The target was a phospholipid/glycerol acyltransferase domain-containing protein from Nocardioidaceae, possibly a single domain of it. The site comprised a strand of alternating polar and hydrophobic residues, with neighboring helices and loops.

Target sequence: MTAAPHLRDPGEDLLEVPRTALLARGRPAAQRLVRSWWDLELHGAEHLPATGGVVVAANHVGWLDGPLLATCAPRPVHVLTKQEMFVGPLGSLLTAAGQVPIDRYAVDRRALDVARRALEQDQVVGVFPEGVRGSGDMATSRPGAAYLALVTGVPVVPVSFLGTRAPGGHADSLPPRGSRLVMTLGAPLRLGRREWPRTQAEVAGAAARVTAAIVETTRQAERTTGLRLPGPLGPTPRTDDTK

Starting nanobody (VHH) sequence: EVQLVESGGGLVQPGGSLRLSCAASGFDFGLKVMYWVRQAPGKGLEWVATINRDGDQAYYVDSVKGRFTISRDNAKKSLYLQMNSLRAEDTAVYYCARYGGSDTDSSGRYYSYFYRGQGTLVTVSS

Backbone model:
């Protein structure tokens, strides 16, 4: 990592082991707010271990996926969240809620180290392997979730989001009020702990297993709920209405 | 209290038709997505159909597409399943269902749950 020290957020050291207290206290209010606006269903809660460190790895189709994962899963989740969101009042809120900034365009060893320490302290870490919002079909993925699981030995719970973006909606769009949202937790994967050094082939194989588990969880969620992935992102709205 | 009461099951020959009904009470029916699920003898629960709040979008498991129609009447707080061209493999107890939430059991393990009624038996036999 050529510029890792220069890529650290000002508050990164304060999040060396993310604090869960504010996230845990704020979750009931967040859940009530979400349920006042949308019809949220949580399927497969039985797949999340009640104790111990866990990686939750989710597809990413809409803006709400991060907030839903962080606040509406059965346990508090520290989500690896794009560093661009850690600005202004939103950035203060994300930091206070124990969310972990990550540079999604490079290997971010600092963010992964923070996540690893959280897992070793029996916390839950959320990862979106696609790195960006899109169709949610896992066409591309990064190995961070697999890496964390191999380093720590914790299980990976695949997560599927359906309904969090309407077909044709842009990346930052919210589904209409009253929309049905489904978060599905799939059966845990136990990839096993691997000591250093880990080969590229081992990490790639583990990442493929995580990807396959998210795809299968999504397919099962589609079959049992009737919702579908939303397809490609729509155009981002412009402020200049010349058309 | 949430209550769901299924009716309309019975014995029917292959190729026959049956219409299931579900009477709902104890919640705001028009604000909830509703489901039909079934359980064949000795097997697990299978999702059959889903209908959105307004009743204008419906989804089906592949094995029943073109044969079953889910519908709802929000004014009567009722859910329906019209079953045509019935086959032996459709034999099951059919349940009307609605998402309930998630909770913990006495050992602290998490689970998701649905509300359902007592079910209505559909037997397809020559």
């Amino acid at each position: 990592m050529t510029a890792a020290p220069h890529l650290r957020d000002p508050g990164e050291d304060l999040l060396e082991v993310p604090r869960t207290a504010l996230l845990a206290r704020g979750r009931p209010a967040a859940q009530r707010l979400v349920r006042s606006w949308w019809d949220l269903e949580l399927h497969g809660a039985e797949h999340l271990p009640a104790t111990g460190g866990v990686v939750v790895a989710a597809n990413h189709v809409g803006w709400l996926d991060g907030p839903l994962l962080a606040t509406c899963a059965p346990r508090p989740v520290h989500v690896l969240t794009k560093q661009e969101m850690f600005v202004g009042p939103l950035g203060s809120l994300l930091t206070a809620a124990g969310q972990v900034p990550i540079d999604r365009y490079a290997v971010d060893r600092r963010a992964l180290d923070v996540a690893r320490r959280a897992l070793e302290q029996d916390q839950v870490v959320g990862v979106f392997p696609e790195g960006v919002r899109g169709s949610g079909d896992m066409a591309t993925s990064r190995p961070g979730a697999a890496y964390l699981a191999l380093v720590t030995g914790v299980p990976v719970v695949p997560v599927s989001f359906l309904g969090t973006r309407a077909p044709g909606g842009h990346a930052d769009s919210l589904p209409p009020r009253g929309s049905r949202l489904v978060m599905t937790l799939g059966a845990p994967l136990r990839l096993g702990r691997r000591e250093w050094p880990r080969t590229q082939a081992e990490v790639a194989g583990a990442a493929a297993r995580v990807t396959a588990a998210i795809v299968e969880t999504t397919r099962q969620a589609e079959r049992t709920t009737g919702l579908r992935l939303p397809g490609p992102l729509g155009p981002t709205p412009r402020t200049d209405d010349t058309k | 209290e949430v209550q769901l009461v299924e009716s309309g099951g019975g014995l029917v020959q292959p190729g026959g038709s049956l219409r299931l009904s579900c009477a709902a009470s104890g919640f705001d029916f028009g604000l909830k997505v509703m489901y039909w699920v079934r359980q064949a003898p000795g097997k697990g629960l299978e999702w059959v159909a889903t209908i959105n709040r307004d009743g204008d979008q419906a989804y089906y498991v592949d094995s029943v597409k073109g044969r079953f129609t889910i519908s709802r009447d929000n004014a009567k707080k009722s859910l329906y399943l019209q079953m045509n061209s019935l086959r032996a493999e459709d034999t099951a107890v059919y349940y009307c269902a609605r998402y309930g939430g998630s909770d913990t059991d006495s050992s602290g393990r998490y689970y998701s749950y649905f509300y359902r009624g007592q079910g209505t038996l559909v037997t397809v036999s020559s």

All structures and effects on binding were predicted computationally, not measured. Numbering is sequential along each chain and follows no antibody scheme. Each variant was made from and compared with the reference, the best design up to that point. Substituted residues belong to the binder, and their contact partners to the target.

## Trial 1

Tyr110Asp/Tyr111His/Phe114Leu changed three CDR3 aromatics. Tyr110 had packed against Ala45, Ala50, Pro74 and Arg75, Tyr111 had grazed Ala45 and Glu46, and Phe114 had rested on His43. The variant ranked far worse and could not be placed reliably. Aspartate may have suited the largely nonpolar patch poorly, although its effect was not isolated.

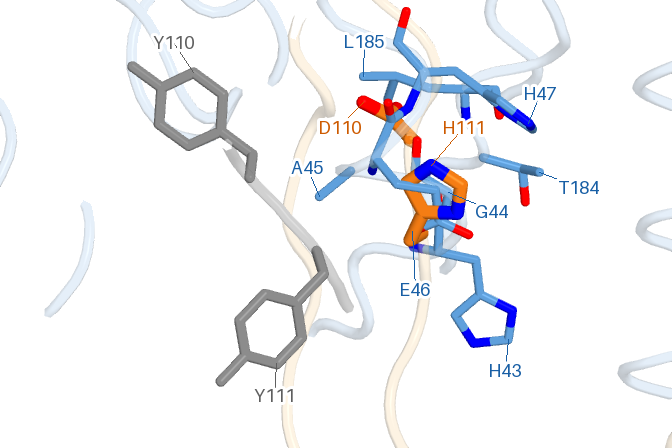
Tyr110Asp/Tyr111His overlaid on the reference pose near target Ala45 and Glu46, with old side chains gray, new ones orange and target residues blue. These views use one predicted model apiece and draw its polar contacts as dashes; the text counts only contacts that most of the models share.

## Trial 2

Tyr35Phe/Tyr59Leu/Tyr111Val altered each CDR. Tyr35 in CDR1 had hydrogen-bonded to Glu41 and Arg180, Tyr59 in CDR2 had lain against Gly226, and Tyr111 had brushed Ala45 and Glu46. The combination was computed to be strongly unfavorable, leaving the pose uncertain. Phenylalanine lacks the hydroxyl that linked Tyr35 to its charged partners, one plausible cause.

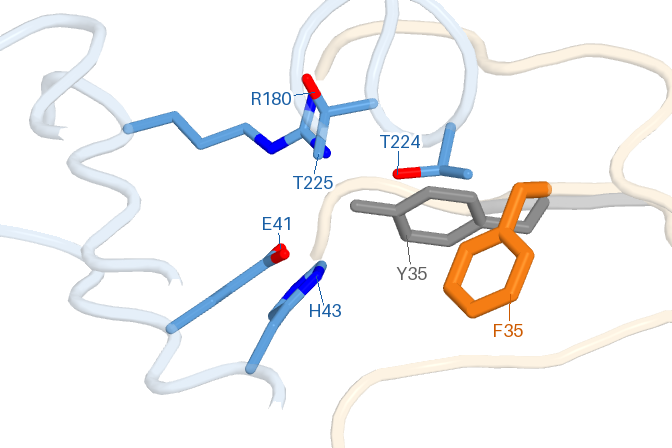
Tyr35Phe overlaid on the reference pose near target Glu41 and Arg180.

## Trial 3

Val33Asn/Gly100Leu/Tyr110Ala replaced a CDR1 valine lying against Arg180, a CDR3 glycine without persistent contacts, and the ring covering Ala45, Ala50, Pro74 and Arg75. It ranked far worse. No dependable complex emerged, perhaps because alanine covered too little surface or leucine restricted the loop.

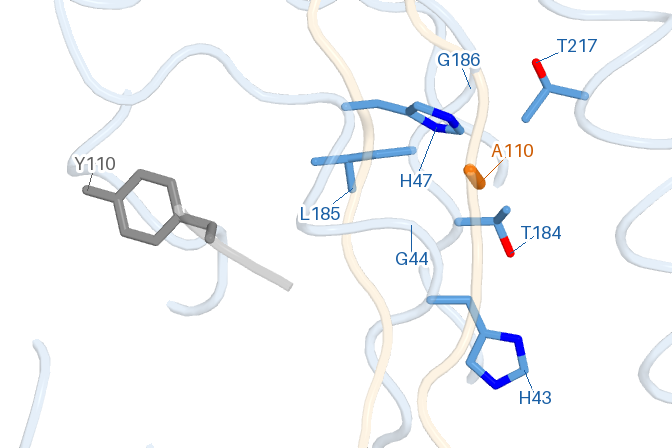
Tyr110Ala overlaid on the reference pose, with target His43, Gly44 and His47.

## Trial 4

Tyr99Phe/Ser102Asp/Gly108Phe lay within CDR3. Tyr99 had packed along Glu41, Leu42 and His43 and hydrogen-bonded to the Leu42 backbone. Ser102 had lightly touched Leu42 and Ala45, as Gly108 had Ala50. The set was computed to be highly unfavorable and gave no reliable pose. A carboxylate beside nonpolar Leu42 and Ala45 may have contributed.

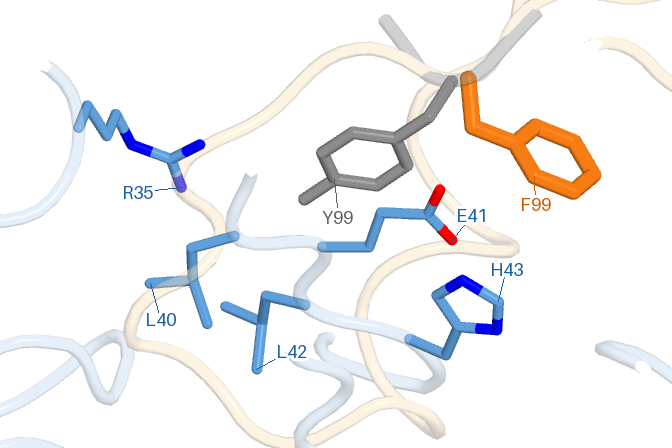
Tyr99Phe overlaid on the reference pose along target Glu41, Leu42 and His43.

## Trial 5

Leu31Lys/Ser102Tyr/Tyr110Trp changed a CDR1 leucine that grazed Asp39, the serine near Leu42 and Ala45, and the tyrosine over Ala45, Ala50, Pro74 and Arg75. The variant ranked better and became the reference. Tyr102 packed against Leu42, Ala45 and Pro74, and Trp110 against Ala45, Ala50 and Pro74, whereas Lys31 only skimmed Asp39. Fuller coverage of the nonpolar patch probably helped, though no substitution was tested alone.

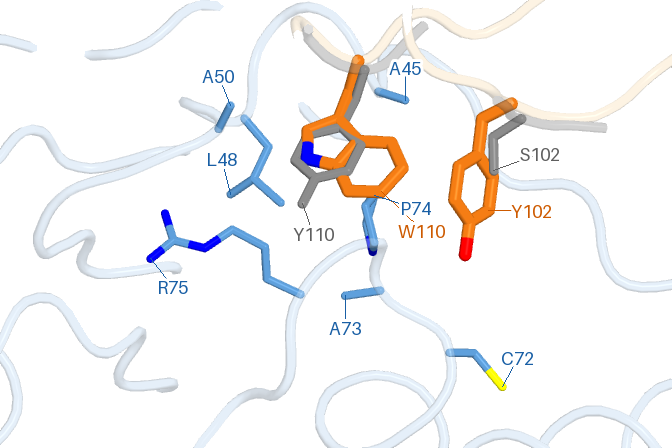
Tyr110Trp/Ser102Tyr with target Ala45, Ala50, Pro74 and Arg75.

## Trial 6

Tyr59Ser/Arg109Lys/Ser112Trp spanned CDR2 and CDR3. Tyr59 had rested on Gly226, and Arg109 had scarcely reached Ala50. Ser112 had packed against His43 and hydrogen-bonded to the backbones of Leu42, Gly44 and Ala45, with its own backbone bonding to Glu46. This design ranked far worse and lacked a credible pose. Tryptophan was probably too large for the serine's close polar fit.

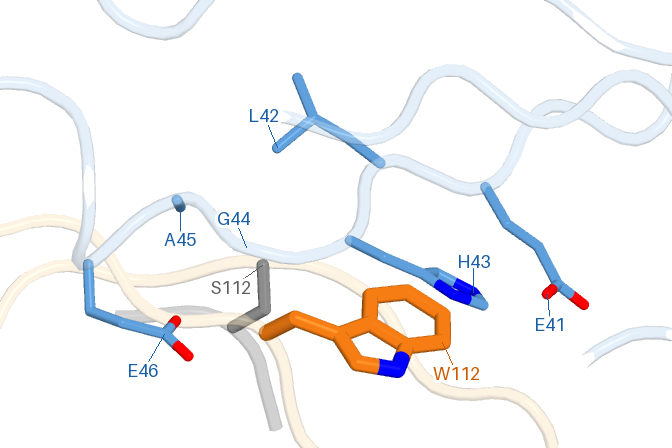
Ser112Trp overlaid on the reference pose beside target Leu42 through Glu46.

## Trial 7

Thr50Trp/Trp110Met/Phe114Ser replaced a CDR2 threonine bordering Arg180, Thr224 and Thr225, the indole on Ala45, Ala50 and Pro74, and the ring on His43. The changes were computed to be very unfavorable. The binder's placement was unresolved, so crowding at position 50 and reduced aromatic packing remained only possibilities.

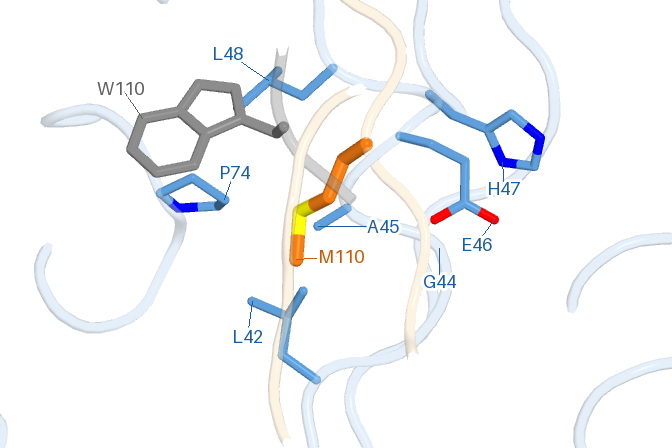
Trp110Met overlaid on the reference pose near target Ala45 and Pro74.

## Trial 8

Val33Met/Tyr99Asn/Gly108Asn changed the valine against Arg180, the tyrosine along Glu41 to His43, and the glycine just touching Ala50. It ranked far worse, with no trustworthy pose. Polar asparagine at position 99 may have packed poorly on the strand, but the three effects could not be separated.

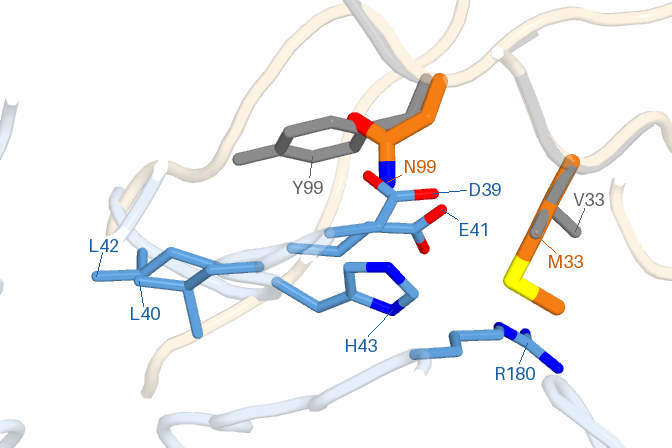
Tyr99Asn/Val33Met overlaid on the reference pose near target Glu41, His43 and Arg180.

## Trial 9

Val33Thr changed only the CDR1 residue packed against Arg180. It was computed to be favorable and was carried forward. Thr33 kept that packing and hydrogen-bonded to Asp39 through both side chain and backbone. Threonine retains valine's branched shape while adding a hydroxyl, which likely suited this charged surface.

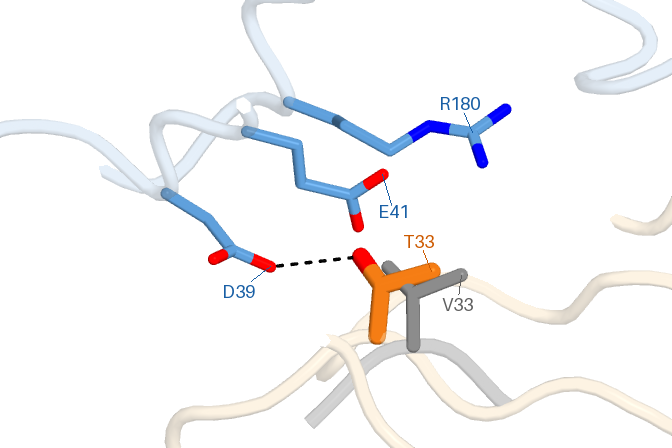
Val33Thr with target Asp39, Glu41 and Arg180.

## Trial 10

Trp110Val replaced the CDR3 indole, which in this reference covered Ala45, Ala50, Pro74 and Arg75. The variant ranked far worse. Val110 made a backbone-to-backbone hydrogen bond with Glu46 but packed only against Pro74. The new bond apparently could not compensate for the lost coverage, suggesting that a broad side chain mattered here.

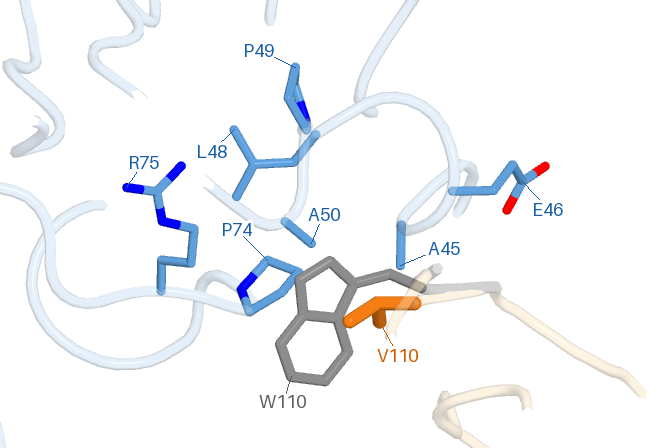
Trp110Val with target Ala45, Glu46, Ala50 and Pro74.

## Trial 11

Thr50Lys/Tyr59Asp/Tyr102Glu introduced charges into CDR2 and CDR3. Thr50 had brushed Arg180 and Thr225, Tyr59 had met Gly226, and Tyr102 had covered Leu42, Ala45 and Pro74. Together they were computed to be strongly unfavorable, and no clear pose resulted. Target Arg180 may have repelled the lysine, while glutamate would be costly to bury against nonpolar residues.

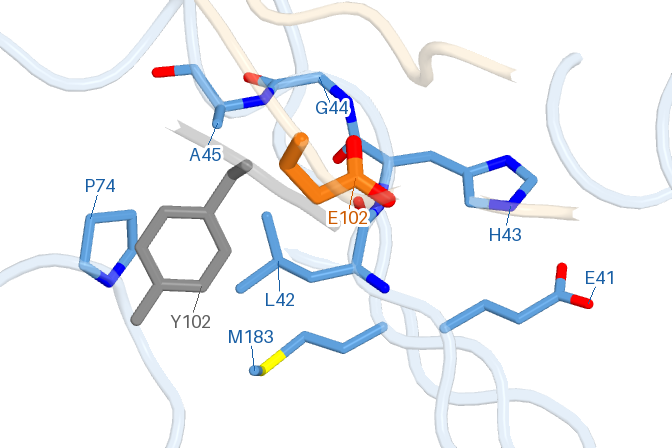
Tyr102Glu overlaid on the reference pose near target Leu42, Ala45 and Pro74.

## Trial 12

Thr50Trp/Trp110Thr/Tyr111Arg altered the threonine near Arg180 and Thr225, the indole on the Ala45 and Pro74 patch, and the tyrosine grazing Ala45 and Glu46. The design ranked far worse, and its contacts were uncertain. Threonine at position 110 probably shared valine's limited reach, though the other substitutions could also have mattered.

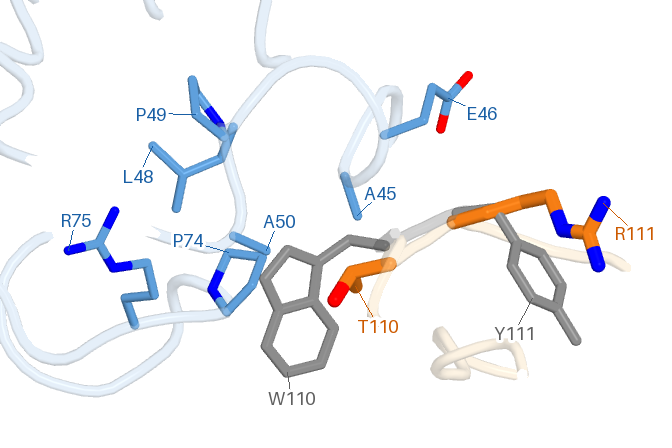
Trp110Thr/Tyr111Arg with target Ala45, Glu46, Ala50 and Pro74.

## Trial 13

Tyr99Asn/Tyr102Arg/Ser112Trp changed the CDR3 tyrosine along Glu41 to His43, the tyrosine on Leu42, Ala45 and Pro74, and the serine bonded to the target backbone around Gly44. This set was computed to be highly unfavorable and yielded no reliable complex. Asn99 and Trp112 had each appeared in an earlier low-ranking variant, consistent with poor packing and crowding, respectively.

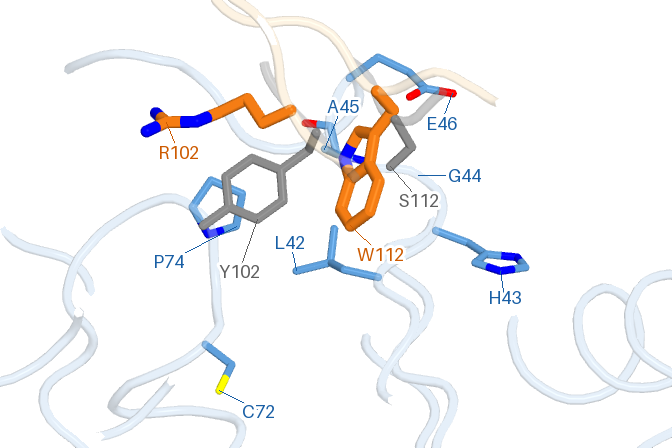
Ser112Trp/Tyr102Arg overlaid on the reference pose near target Leu42, Gly44 and Pro74.

## Trial 14

Tyr99Val/Gly108Arg/Phe114His also lay in CDR3. Tyr99 had packed along Glu41 to His43 and bonded to the Leu42 backbone, while Gly108 and Phe114 had only skimmed Ala50 and His43, respectively. The variant ranked far better and became the reference.

Val99 packed against Glu41 and His43, whereas Arg108 and His114 made no persistent contacts. Binder Gly100 gained a backbone-to-backbone hydrogen bond with target Leu42, binder Tyr35 packing with His43, and binder Arg53 a salt bridge with Asp39. Binder Tyr102 lost its Ala45 contact, and binder Ser112 its Leu42 bond and His43 packing. The compact, strand-favoring valine may have let CDR3 settle along the target strand, although its contribution was not isolated.

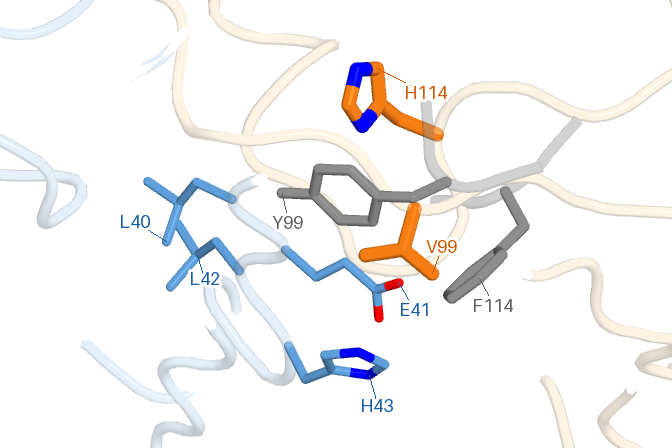
Tyr99Val/Phe114His with target Leu40 through His43.

## Trial 15

Gly101Gln/Thr104Leu/Tyr111Lys changed three CDR3 residues. Gly101 had formed a backbone-to-backbone hydrogen bond with Leu40, Thr104 had packed against Pro28 and hydrogen-bonded to Gln31, and Tyr111 had rested on Glu46. The result ranked far worse and had no dependable pose. Glutamine may have disturbed the backbone pairing, and leucine lacked the hydroxyl that had engaged Gln31.

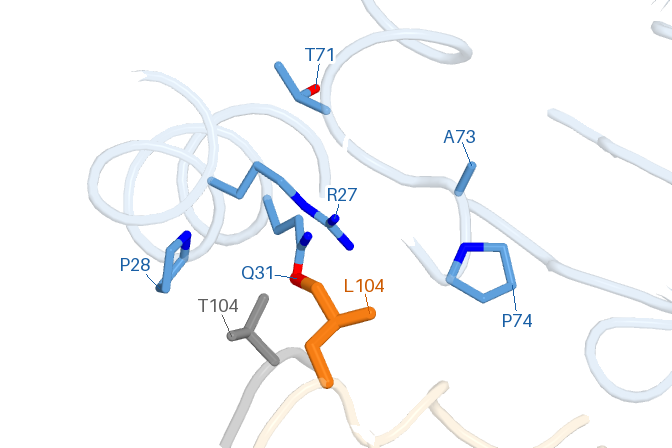
Thr104Leu with target Arg27, Pro28 and Gln31.

## Final design and target preferences

The best design came from trial 14 and ranked far better than the start. It carried Leu31Lys/Val33Thr/Tyr99Val/Ser102Tyr/Gly108Arg/Tyr110Trp/Phe114His, and its interface was predicted with confidence.

Final sequence: EVQLVESGGGLVQPGGSLRLSCAASGFDFGKKTMYWVRQAPGKGLEWVATINRDGDQAYYVDSVKGRFTISRDNAKKSLYLQMNSLRAEDTAVYYCARVGGYDTDSSRRWYSYHYRGQGTLVTVSS

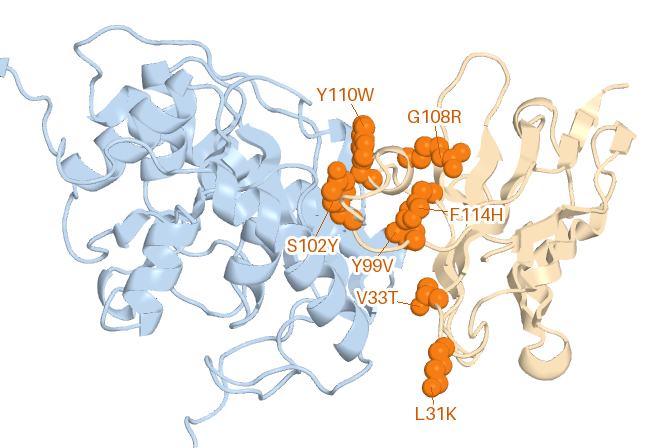
The whole final complex, with the target pale blue, the binder pale orange and side chains differing from the start as orange spheres.

The predictions favored a binder whose Gly100 and Gly101 paired with the backbone of target Leu42 and Leu40, beside a compact hydrophobic residue at position 99. The target's charged residues took polar partners: binder Lys32 and Arg53 formed salt bridges with Asp39, Thr33 now hydrogen-bonded to Arg180, and Tyr35 bonded to both Glu41 and Arg180. Small hydroxyl-bearing residues at binder positions 104 and 112 engaged Gln31 and the Gly44 to Glu46 segment, respectively. Binder Trp47, in the framework, joined Thr50 and Tyr59 against target Arg223 to Gly226.

Large aromatics were favored at binder positions 102 and 110, near the nonpolar patch around target Pro74, although Trp110 was no longer among the final design's main contacts. The predictions most directly disfavored shrinking position 110. On evidence from combined substitutions only, they also argued against charge at 102 or 110, bulk at 50, 100, 101 or 112, asparagine at 99, and loss of the hydroxyl at 35 or 104.